User: The target is bacterioferritin from Pseudomonadota.

Target sequence: MKGHPRVIGYLQRAVSHEFSAAQQYVLQAAQAESWGMQQLAAELRQGVKEELCHAETFIRRLLALGVTPRAGELRAPGVGRSHEEMLRLGLATEAEAIRLYGEARWFCERIGDEENREVFARILEDEEDHYQELERQLTALGVKLA

Starting binder: SRERDERIVRLLDEFERELREAFREGDERAKEVLRKYAEKLKEFSDDQLVRILIKYLNKQLGKPEWTENDRRYIIEGVQFVREEVRRR

The predicted pose of the binder on its target:
């Protein structure tokens, strides 16, 4: 069923999450640049663009359902005081996206909301890829995960 | 306002209570309850969450028959909006 109040709630939380992630990555990119880590800064700036594209996709779904998107409070961003801490904060941000979008996809499937299920599934896949990349980078730093 | 939010919450509490009783009697009684509360909720139609719920209820009223999942999801929709209003 399209437009169930809980699906709309998921879409609104998704918009807030994506803007919070984008804000965090903007700050982290500037920090990485100040450390002289030009490649990391470039990757973080690309992440900003991807998260904003995700936000726009969720906003379009809300508008299609006749809902005016509301900007919720943004999560206070954590920048990190080291390369490792920055990556760990990124990992936590992606883990929250995976949890949220996984729940949303499952609920959309339950109620037969295929259009929104597909949107959450596609973006969930992107976030899982981001999470795996962050894990690889942390492992390359010698950090033991789990 | 907080006072207005409290009125919405109380109305949704009444709605869920009557709706659960109505489901025990049958879907025609439940549809009467949906119509009753969709009308009462119009007082708060300036509220986005309330408009979302009203639109959803009207879609359910347009269905010729409800499945057990439909009944459950109607209740879940009322509960969700109440909790969101409480939270803000």
């Amino acid at each position: 069923m399209k437009g169930h109040p809980r699906v709309i709630g998921y879409l609104q939380r998704a918009v807030s999450h994506e803007f919070s992630a984008a804000q965090q990555y903007v700050l982290q990119a500037a920090q990485a640049e100040s450390w002289g880590m030009q490649q990391l800064a470039a990757e973080l700036r690309q992440g900003v663009k991807e998260e904003l594209c995700h936000a726009e996709t969720f906003i379009r779904r809300l508008l299609a359902l006749g809902v005016t998107p509301r900007a919720g409070e943004l999560r206070a961003p954590g920048v990190g005081r080291s390369h490792e801490e920055m990556l760990r904060l990124g990992l936590a941000t992606e883990a929250e996206a995976i949890r949220l979008y996984g729940e949303a996809r499952w609920f959309c499937e339950r109620i037969g909301d295929e259009e929104n299920r597909e949107v959450f599934a596609r973006i969930l896949e992107d976030e899982e890829d981001h999470y795996q990349e962050l894990e690889r980078q942390l492992t390359a730093l010698g950090v033991k995960l789990a | 306002s907080r006072e207005r939010d409290e009125r919405i919450v109380r109305l949704l509490d009444e709605f869920e209570r009557e709706l659960r009783e109505a489901f025990r009697e049958g879907d025609e009684r439940a549809k009467e309850v949906l119509r009753k509360y969709a009308e009462k909720l119009k007082e708060f139609s300036d509220d986005q969450l309330v408009r979302i719920l009203i639109k959803y209820l009207n879609k359910q009223l347009g269905k010729p028959e409800w499945t057990e999942n439909d009944r459950r999801y109607i209740i879940e929709g009322v509960q969700f909006v109440r909790e969101e209003v409480r939270r803000r």

Model: All structures and binding effects here are inferred by computation, not observed.

User: The binder's Phe80 rests on the target's Pro5, Arg6 and Gly9. Would F80Y change the predicted binding?

Model: Yes, it is predicted to strengthen it. Tyr80 still covers Pro5 and Arg6, though not Gly9, and the binder's Glu76 gains a salt bridge to Arg6 and contact with the target's Phe107. Tyrosine keeps the aromatic ring, and its hydroxyl may suit this partly polar patch. This variant becomes the template.

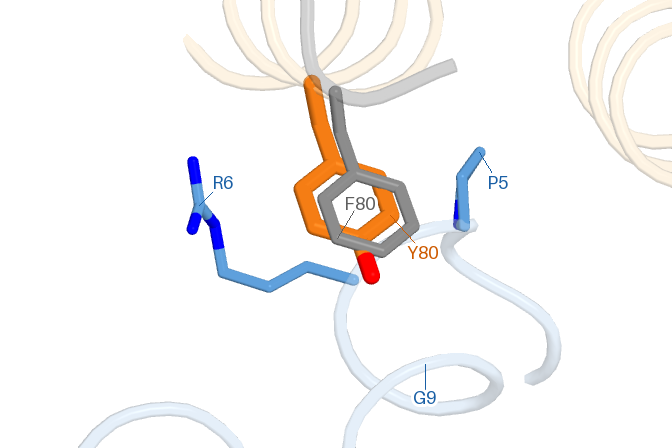
F80Y beside the target's Pro5, Arg6 and Gly9, with the old side chain gray, the new one orange and target residues blue. Dashes in these pictures mark polar contacts in a single prediction; some don't hold up in repeat predictions, and the text doesn't count them.

User: The binder's Tyr73 lies against the target's Arg110 and Ile111, its backbone hydrogen-bonded to His4, while Gly77 grazes His4 and Pro5. True or false: Y73S+G77E and the template are expected to bind about equally.

Model: False; predicted binding is far worse, with no reliable placement on the target. Glutamate may not fit where glycine lets the helix approach closely, though serine could also contribute.

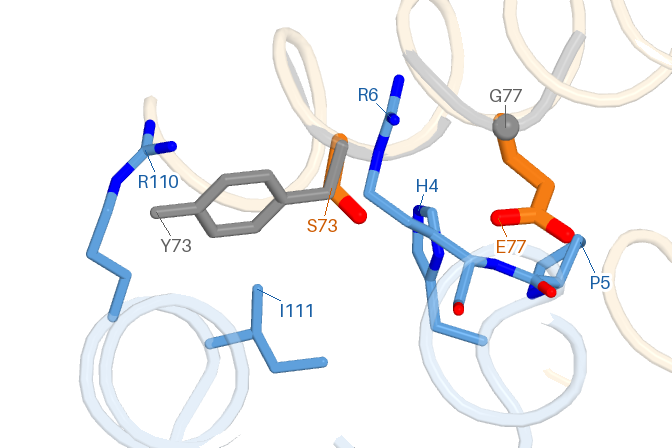
Y73S+G77E overlaid on the template, near the target's His4, Pro5, Arg110 and Ile111.

User: Tell me if Y73L+Y80E compromises predicted binding. It replaces the binder's tyrosines on the target's Arg110 and Ile111 and on Pro5 and Arg6.

Model: Yes, severely. Leu73 keeps the backbone bond and touches His4 and Ile111, and Glu80 forms salt bridges with the target's Arg6 and Arg13. But the binder's Glu76 loses Arg6 and Phe107, its Val81 loses Pro5, and its Arg87 sits near the like-charged Arg13. The new salt bridges apparently cannot make up for this.

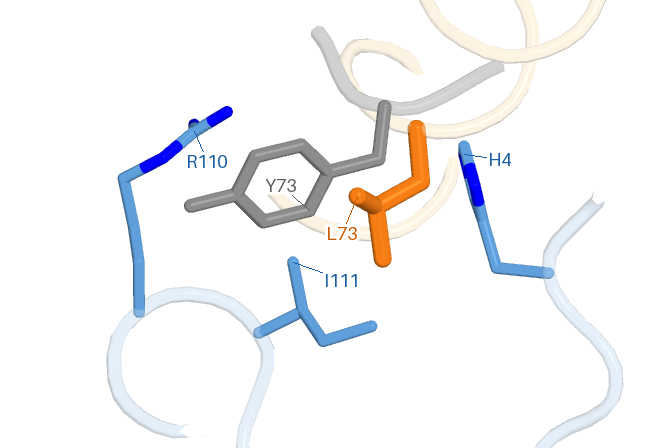
Y73L with the target's His4, Arg110 and Ile111.

User: The binder's Tyr56 covers the target's Met1, His4 and Pro5, while Glu83 makes no lasting contact. Estimate whether Y56F+E83V improves, impairs or maintains binding.

Model: It likely impairs it greatly. The binder is modelled in another orientation, with Phe56 against the target's Trp106 and Glu109 and Val83 still free. The tyrosine hydroxyl may help fix the original arrangement, but the two mutations cannot be separated.

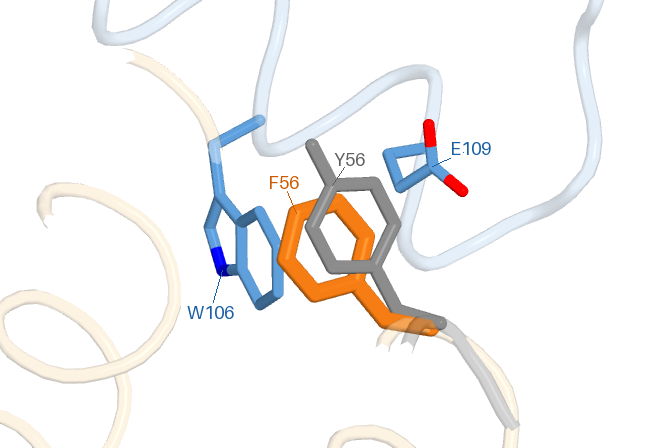
Y56F with the two binders overlaid, beside the target's Trp106 and Glu109.

User: The binder's Gln48 hydrogen-bonds to the target's Gln12 and the backbone of Thr68, and Tyr80 sits on Pro5 and Arg6. Would Q48K+Y80M bind any differently in the prediction?

Model: Yes, far more weakly, and no dependable complex emerges. Lysine brings positive charge near the target's Arg70 and methionine lacks a flat ring; either could be responsible.

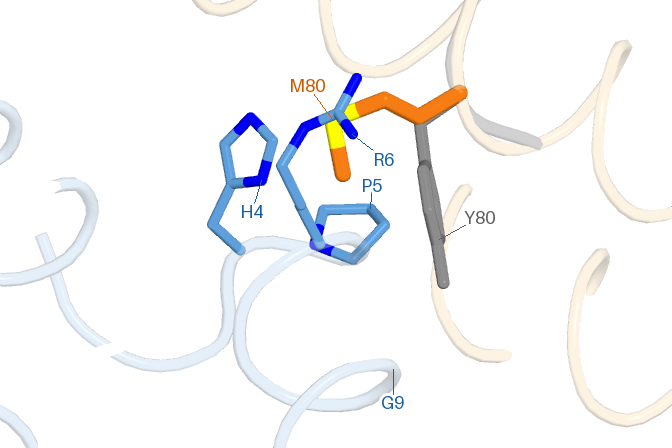
Y80M overlaid on the template, by the target's His4, Pro5, Arg6 and Gly9.

User: The binder's Glu76 pairs with the target's Arg6 and touches Phe107, and Gly77 skims His4 and Pro5. Is it true that E76L+G77Q should bind about as well as the template?

Model: No; it is predicted to bind far worse, and its position is uncertain. Leucine cannot form the salt bridge, and glutamine may crowd the tight spot at 77.

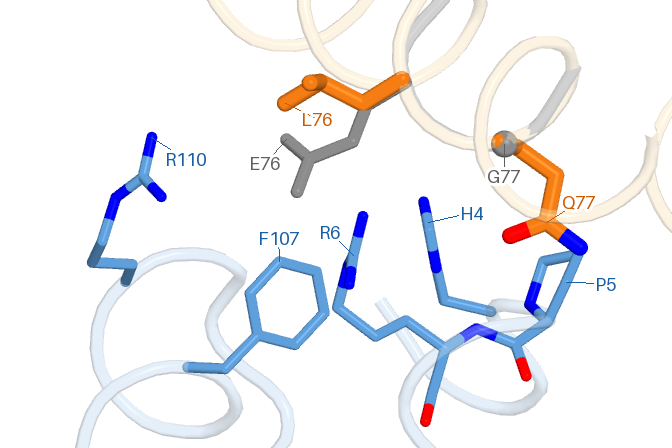
E76L+G77Q overlaid on the template, with the target's His4, Pro5, Arg6, Phe107 and Arg110.

User: The binder's Lys59 just reaches the target's Lys2, and Arg72 has no persistent partner. Does K59Q+R72F compromise predicted binding?

Model: It doesn't; it strengthens it. Neither new residue gains a firm contact, but the binder's Gln48 now touches the target's Arg70, and Glu76 hydrogen-bonds to His4. Removing positive charge near the target's Lys2 and Arg110 plausibly helps, though neither mutation can be credited alone. This is the new template.

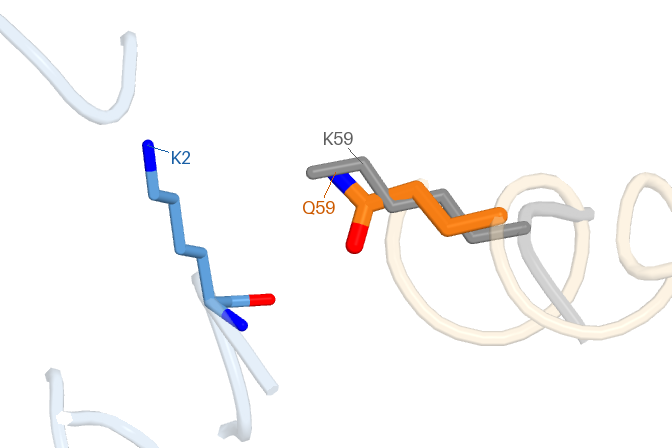
K59Q next to the target's Lys2.

User: The binder's Lys55 hydrogen-bonds to the backbone of the target's Leu65, and Tyr80 covers Pro5 and Arg6. Is K55N+Y80K likely to improve, impair or maintain binding?

Model: It likely impairs it badly, leaving no trustworthy binding mode. Asparagine may be too short to reach Leu65, and lysine at 80 trades a ring for a charge that Arg6 would repel.

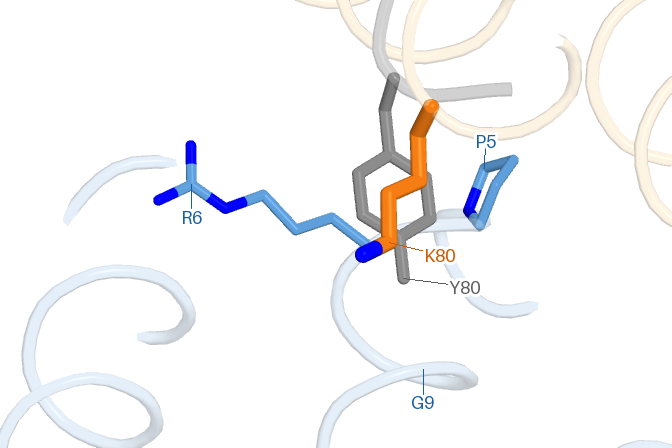
Y80K with the target's Pro5, Arg6 and Gly9.

User: The binder's Tyr56 lies over the target's Met1, His4 and Pro5, and Asp70 also touches Met1. Would Y56H+D70Y alter predicted binding?

Model: Yes, it becomes much weaker. The binder sits differently, with His56 touching the target's Trp106 and hydrogen-bonding to Glu109, and Tyr70 finding no stable partner. Changing both residues probably loosens the hold on the target's N-terminus.

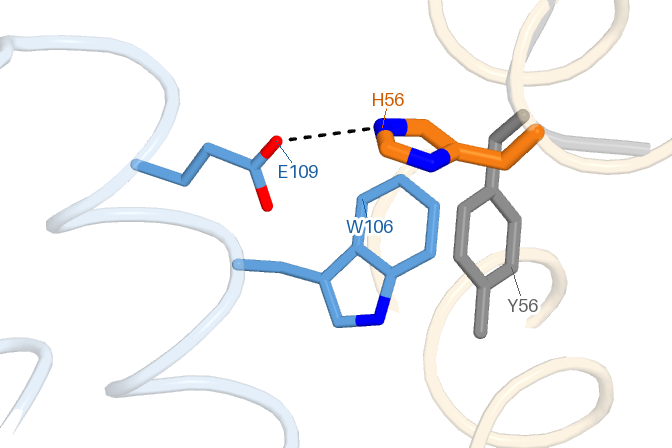
Y56H with the two binders overlaid, near the target's Trp106 and Glu109.

User: The binder's Ile52 nestles against the target's Pro5, Ile8 and Val67, beside Tyr56 on Met1, His4 and Pro5. True or false: I52D+Y56P should roughly match the template.

Model: False; predicted binding is far worse, with no convincing placement. Aspartate puts a charge on a hydrophobic patch, and proline removes the ring and may distort the binder's third helix.

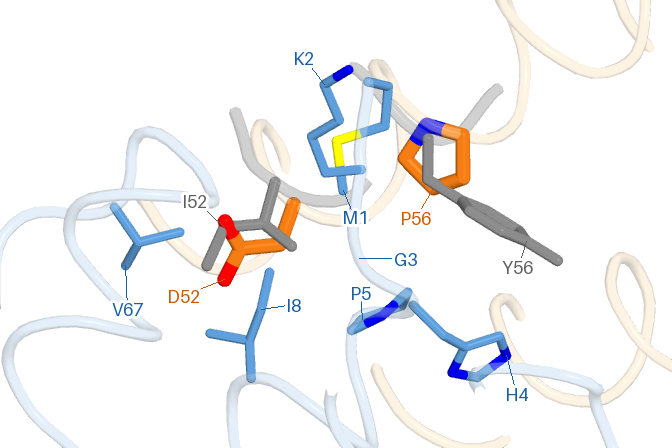
I52D+Y56P with the target's Met1 through Pro5, Ile8 and Val67.

User: The binder's Asn69 hydrogen-bonds to the backbone of the target's Arg110, and Tyr56 covers the N-terminal segment. Tell me if Y56A+N69T compromises predicted binding.

Model: Yes, it does. The binder shifts, leaving Ala56 on the target's Trp106 and Thr69 only brushing Glu125 and Glu128, while Gln48 loses Gln12, Thr68 and Arg70. This again suggests that Tyr56 holds the binder in place, though Thr69 may contribute.

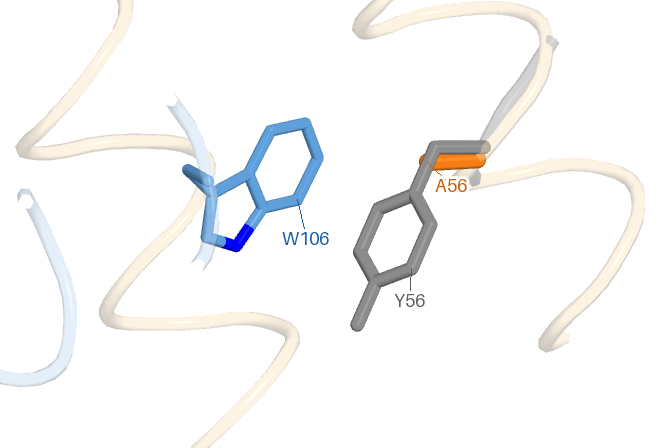
Y56A with the two binders overlaid, beside the target's Trp106.

User: The binder's Leu53 only grazes the target's Pro5. Estimate whether L53F improves, impairs or maintains binding.

Model: It likely impairs it sharply, and no reliable complex is found. With only one mutation the cause is clearer: the ring is probably too bulky, either against Pro5 or among the binder's own helices.

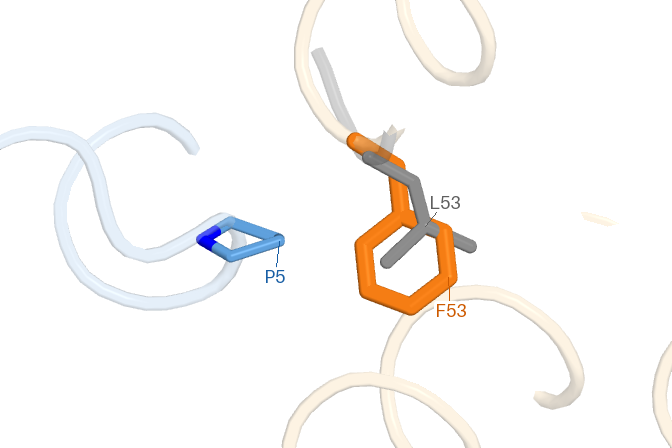
L53F overlaid on the template, by the target's Pro5.

User: The binder's Gln48 bonds to the target's Gln12 and Thr68 and touches Arg70, while the binder's Asp70 meets Met1. Would Q48L+D70N be expected to bind differently?

Model: Yes, far more weakly. Leu48 keeps the Arg70 contact but cannot make the hydrogen bonds, Asn70 leaves Met1, and the binder's Ile52 loses Val67. Losses on both sides of the interface may add up.

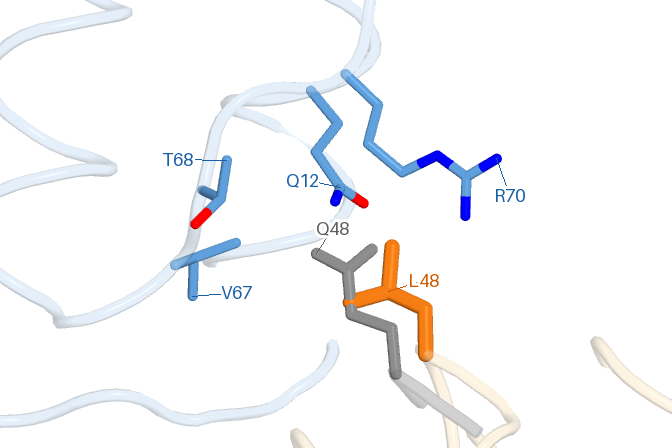
Q48L among the target's Gln12, Val67, Thr68 and Arg70.

User: The binder's Asn69 bonds to the backbone of the target's Arg110. True or false: N69Q and the template are predicted to bind about equally.

Model: True. Gln69 makes the same bond, so the longer amide seems to serve as well. The binder's Gln48 loses its Arg70 contact and Glu76 its His4 bond, at no evident cost. The template stays as it is.

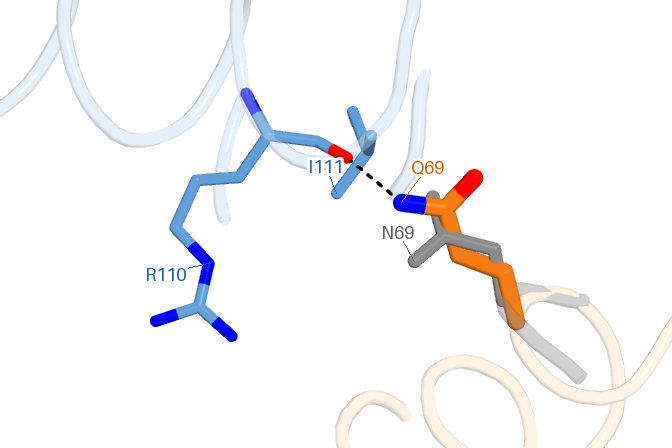
N69Q beside the target's Arg110 and Ile111.

User: Besides that Asn69 bond, the binder has Tyr73 against the target's Phe107, Arg110 and Ile111, with a backbone bond to His4. Does N69K+Y73A compromise predicted binding?

Model: No, it strengthens it. Lys69 bonds to the backbone of the target's Glu109 and lies along Arg110 and Ile111, while Ala73 keeps His4 and Ile111. The binder's Phe72 now reaches Arg110, Leu53 settles on Pro5 and Tyr56 adds Gly3, although Gln48 loses its bonds and its Arg70 contact. Alanine may make room for its neighbors to sit closer, but the gain belongs to the pair, which becomes the template.

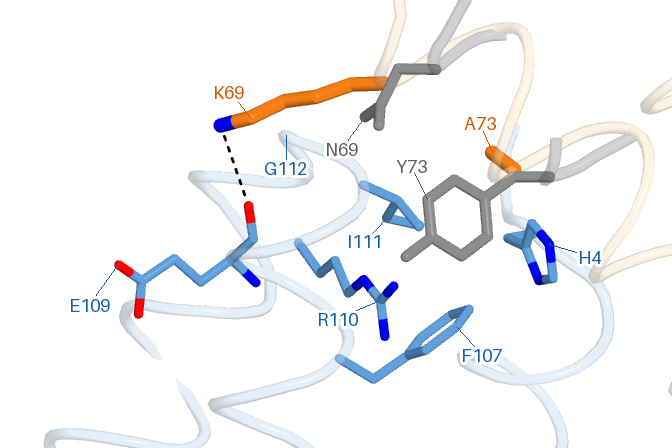
N69K+Y73A with the target's His4, Phe107 and Glu109 through Gly112.

User: The binder's Ile52 now touches the target's Pro5 and Ile8. Is I52Q likely to improve, impair or maintain binding?

Model: It likely maintains it. Gln52 keeps Ile8 but gives up Pro5, and the binder's Gln59 picks up the target's Met1. A neutral polar side chain seems tolerable here, but with no gain the template keeps Ile52.

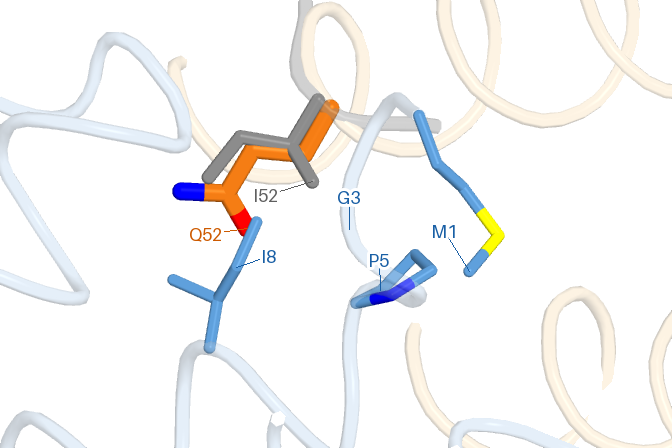
I52Q with the target's Met1, Gly3, Pro5 and Ile8.

User: The binder's Gln48 now only skims the target's Gln12, Val67, Thr68 and Arg70, while Tyr56 covers Gly3, His4 and Pro5. Would Q48A+Y56K change predicted binding?

Model: Yes, it is far weaker, with no settled position on the target. Since Gln48 makes so little contact, the likelier cause is replacing the ring at 56 with a positive charge near the target's Lys2.

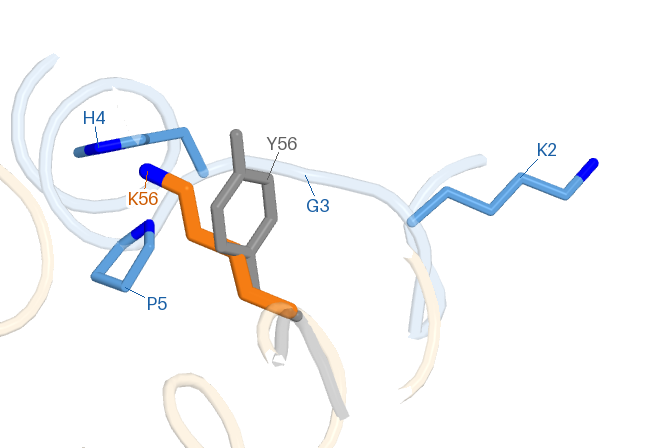
Y56K overlaid on the template, near the target's Lys2, Gly3, His4 and Pro5.

User: Which design is best overall, and what does this target want from a binder?

Model: The best carries K59Q+N69K+R72F+Y73A+F80Y. It is predicted to bind far better than the start, with a confidently modelled interface.

Final binder: SRERDERIVRLLDEFERELREAFREGDERAKEVLRKYAEKLKEFSDDQLVRILIKYLNQQLGKPEWTEKDRFAIIEGVQYVREEVRRR

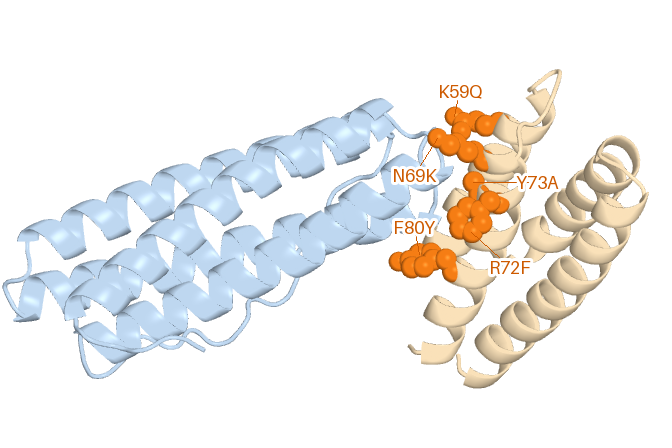
The final complex, with the target pale blue, the binder pale orange and side chains that differ from the start as orange spheres.

The predictions favor covering the target's N-terminal segment, Lys2 through Ile8, together with the neighboring Phe107, Arg110 and Ile111. Around Pro5 they favor tyrosines at binder positions 56 and 80, supported by aliphatic Ile52, Leu53 and Val81, with glutamine tolerated at 52. They favor an acidic Glu76 facing Arg6, neutral Gln59 bonding to the Lys2 backbone, and small Ala73 and Gly77, whose backbones bond to His4. Against Arg110 and Ile111, they favor the long Lys69 and aromatic Phe72 alongside that alanine.

They disfavor a bulky ring at 53. They also argue against enlarging Gly77, removing the charge at 76, or replacing Gln48, Tyr56 or Tyr80, though those warnings all rest on paired mutations.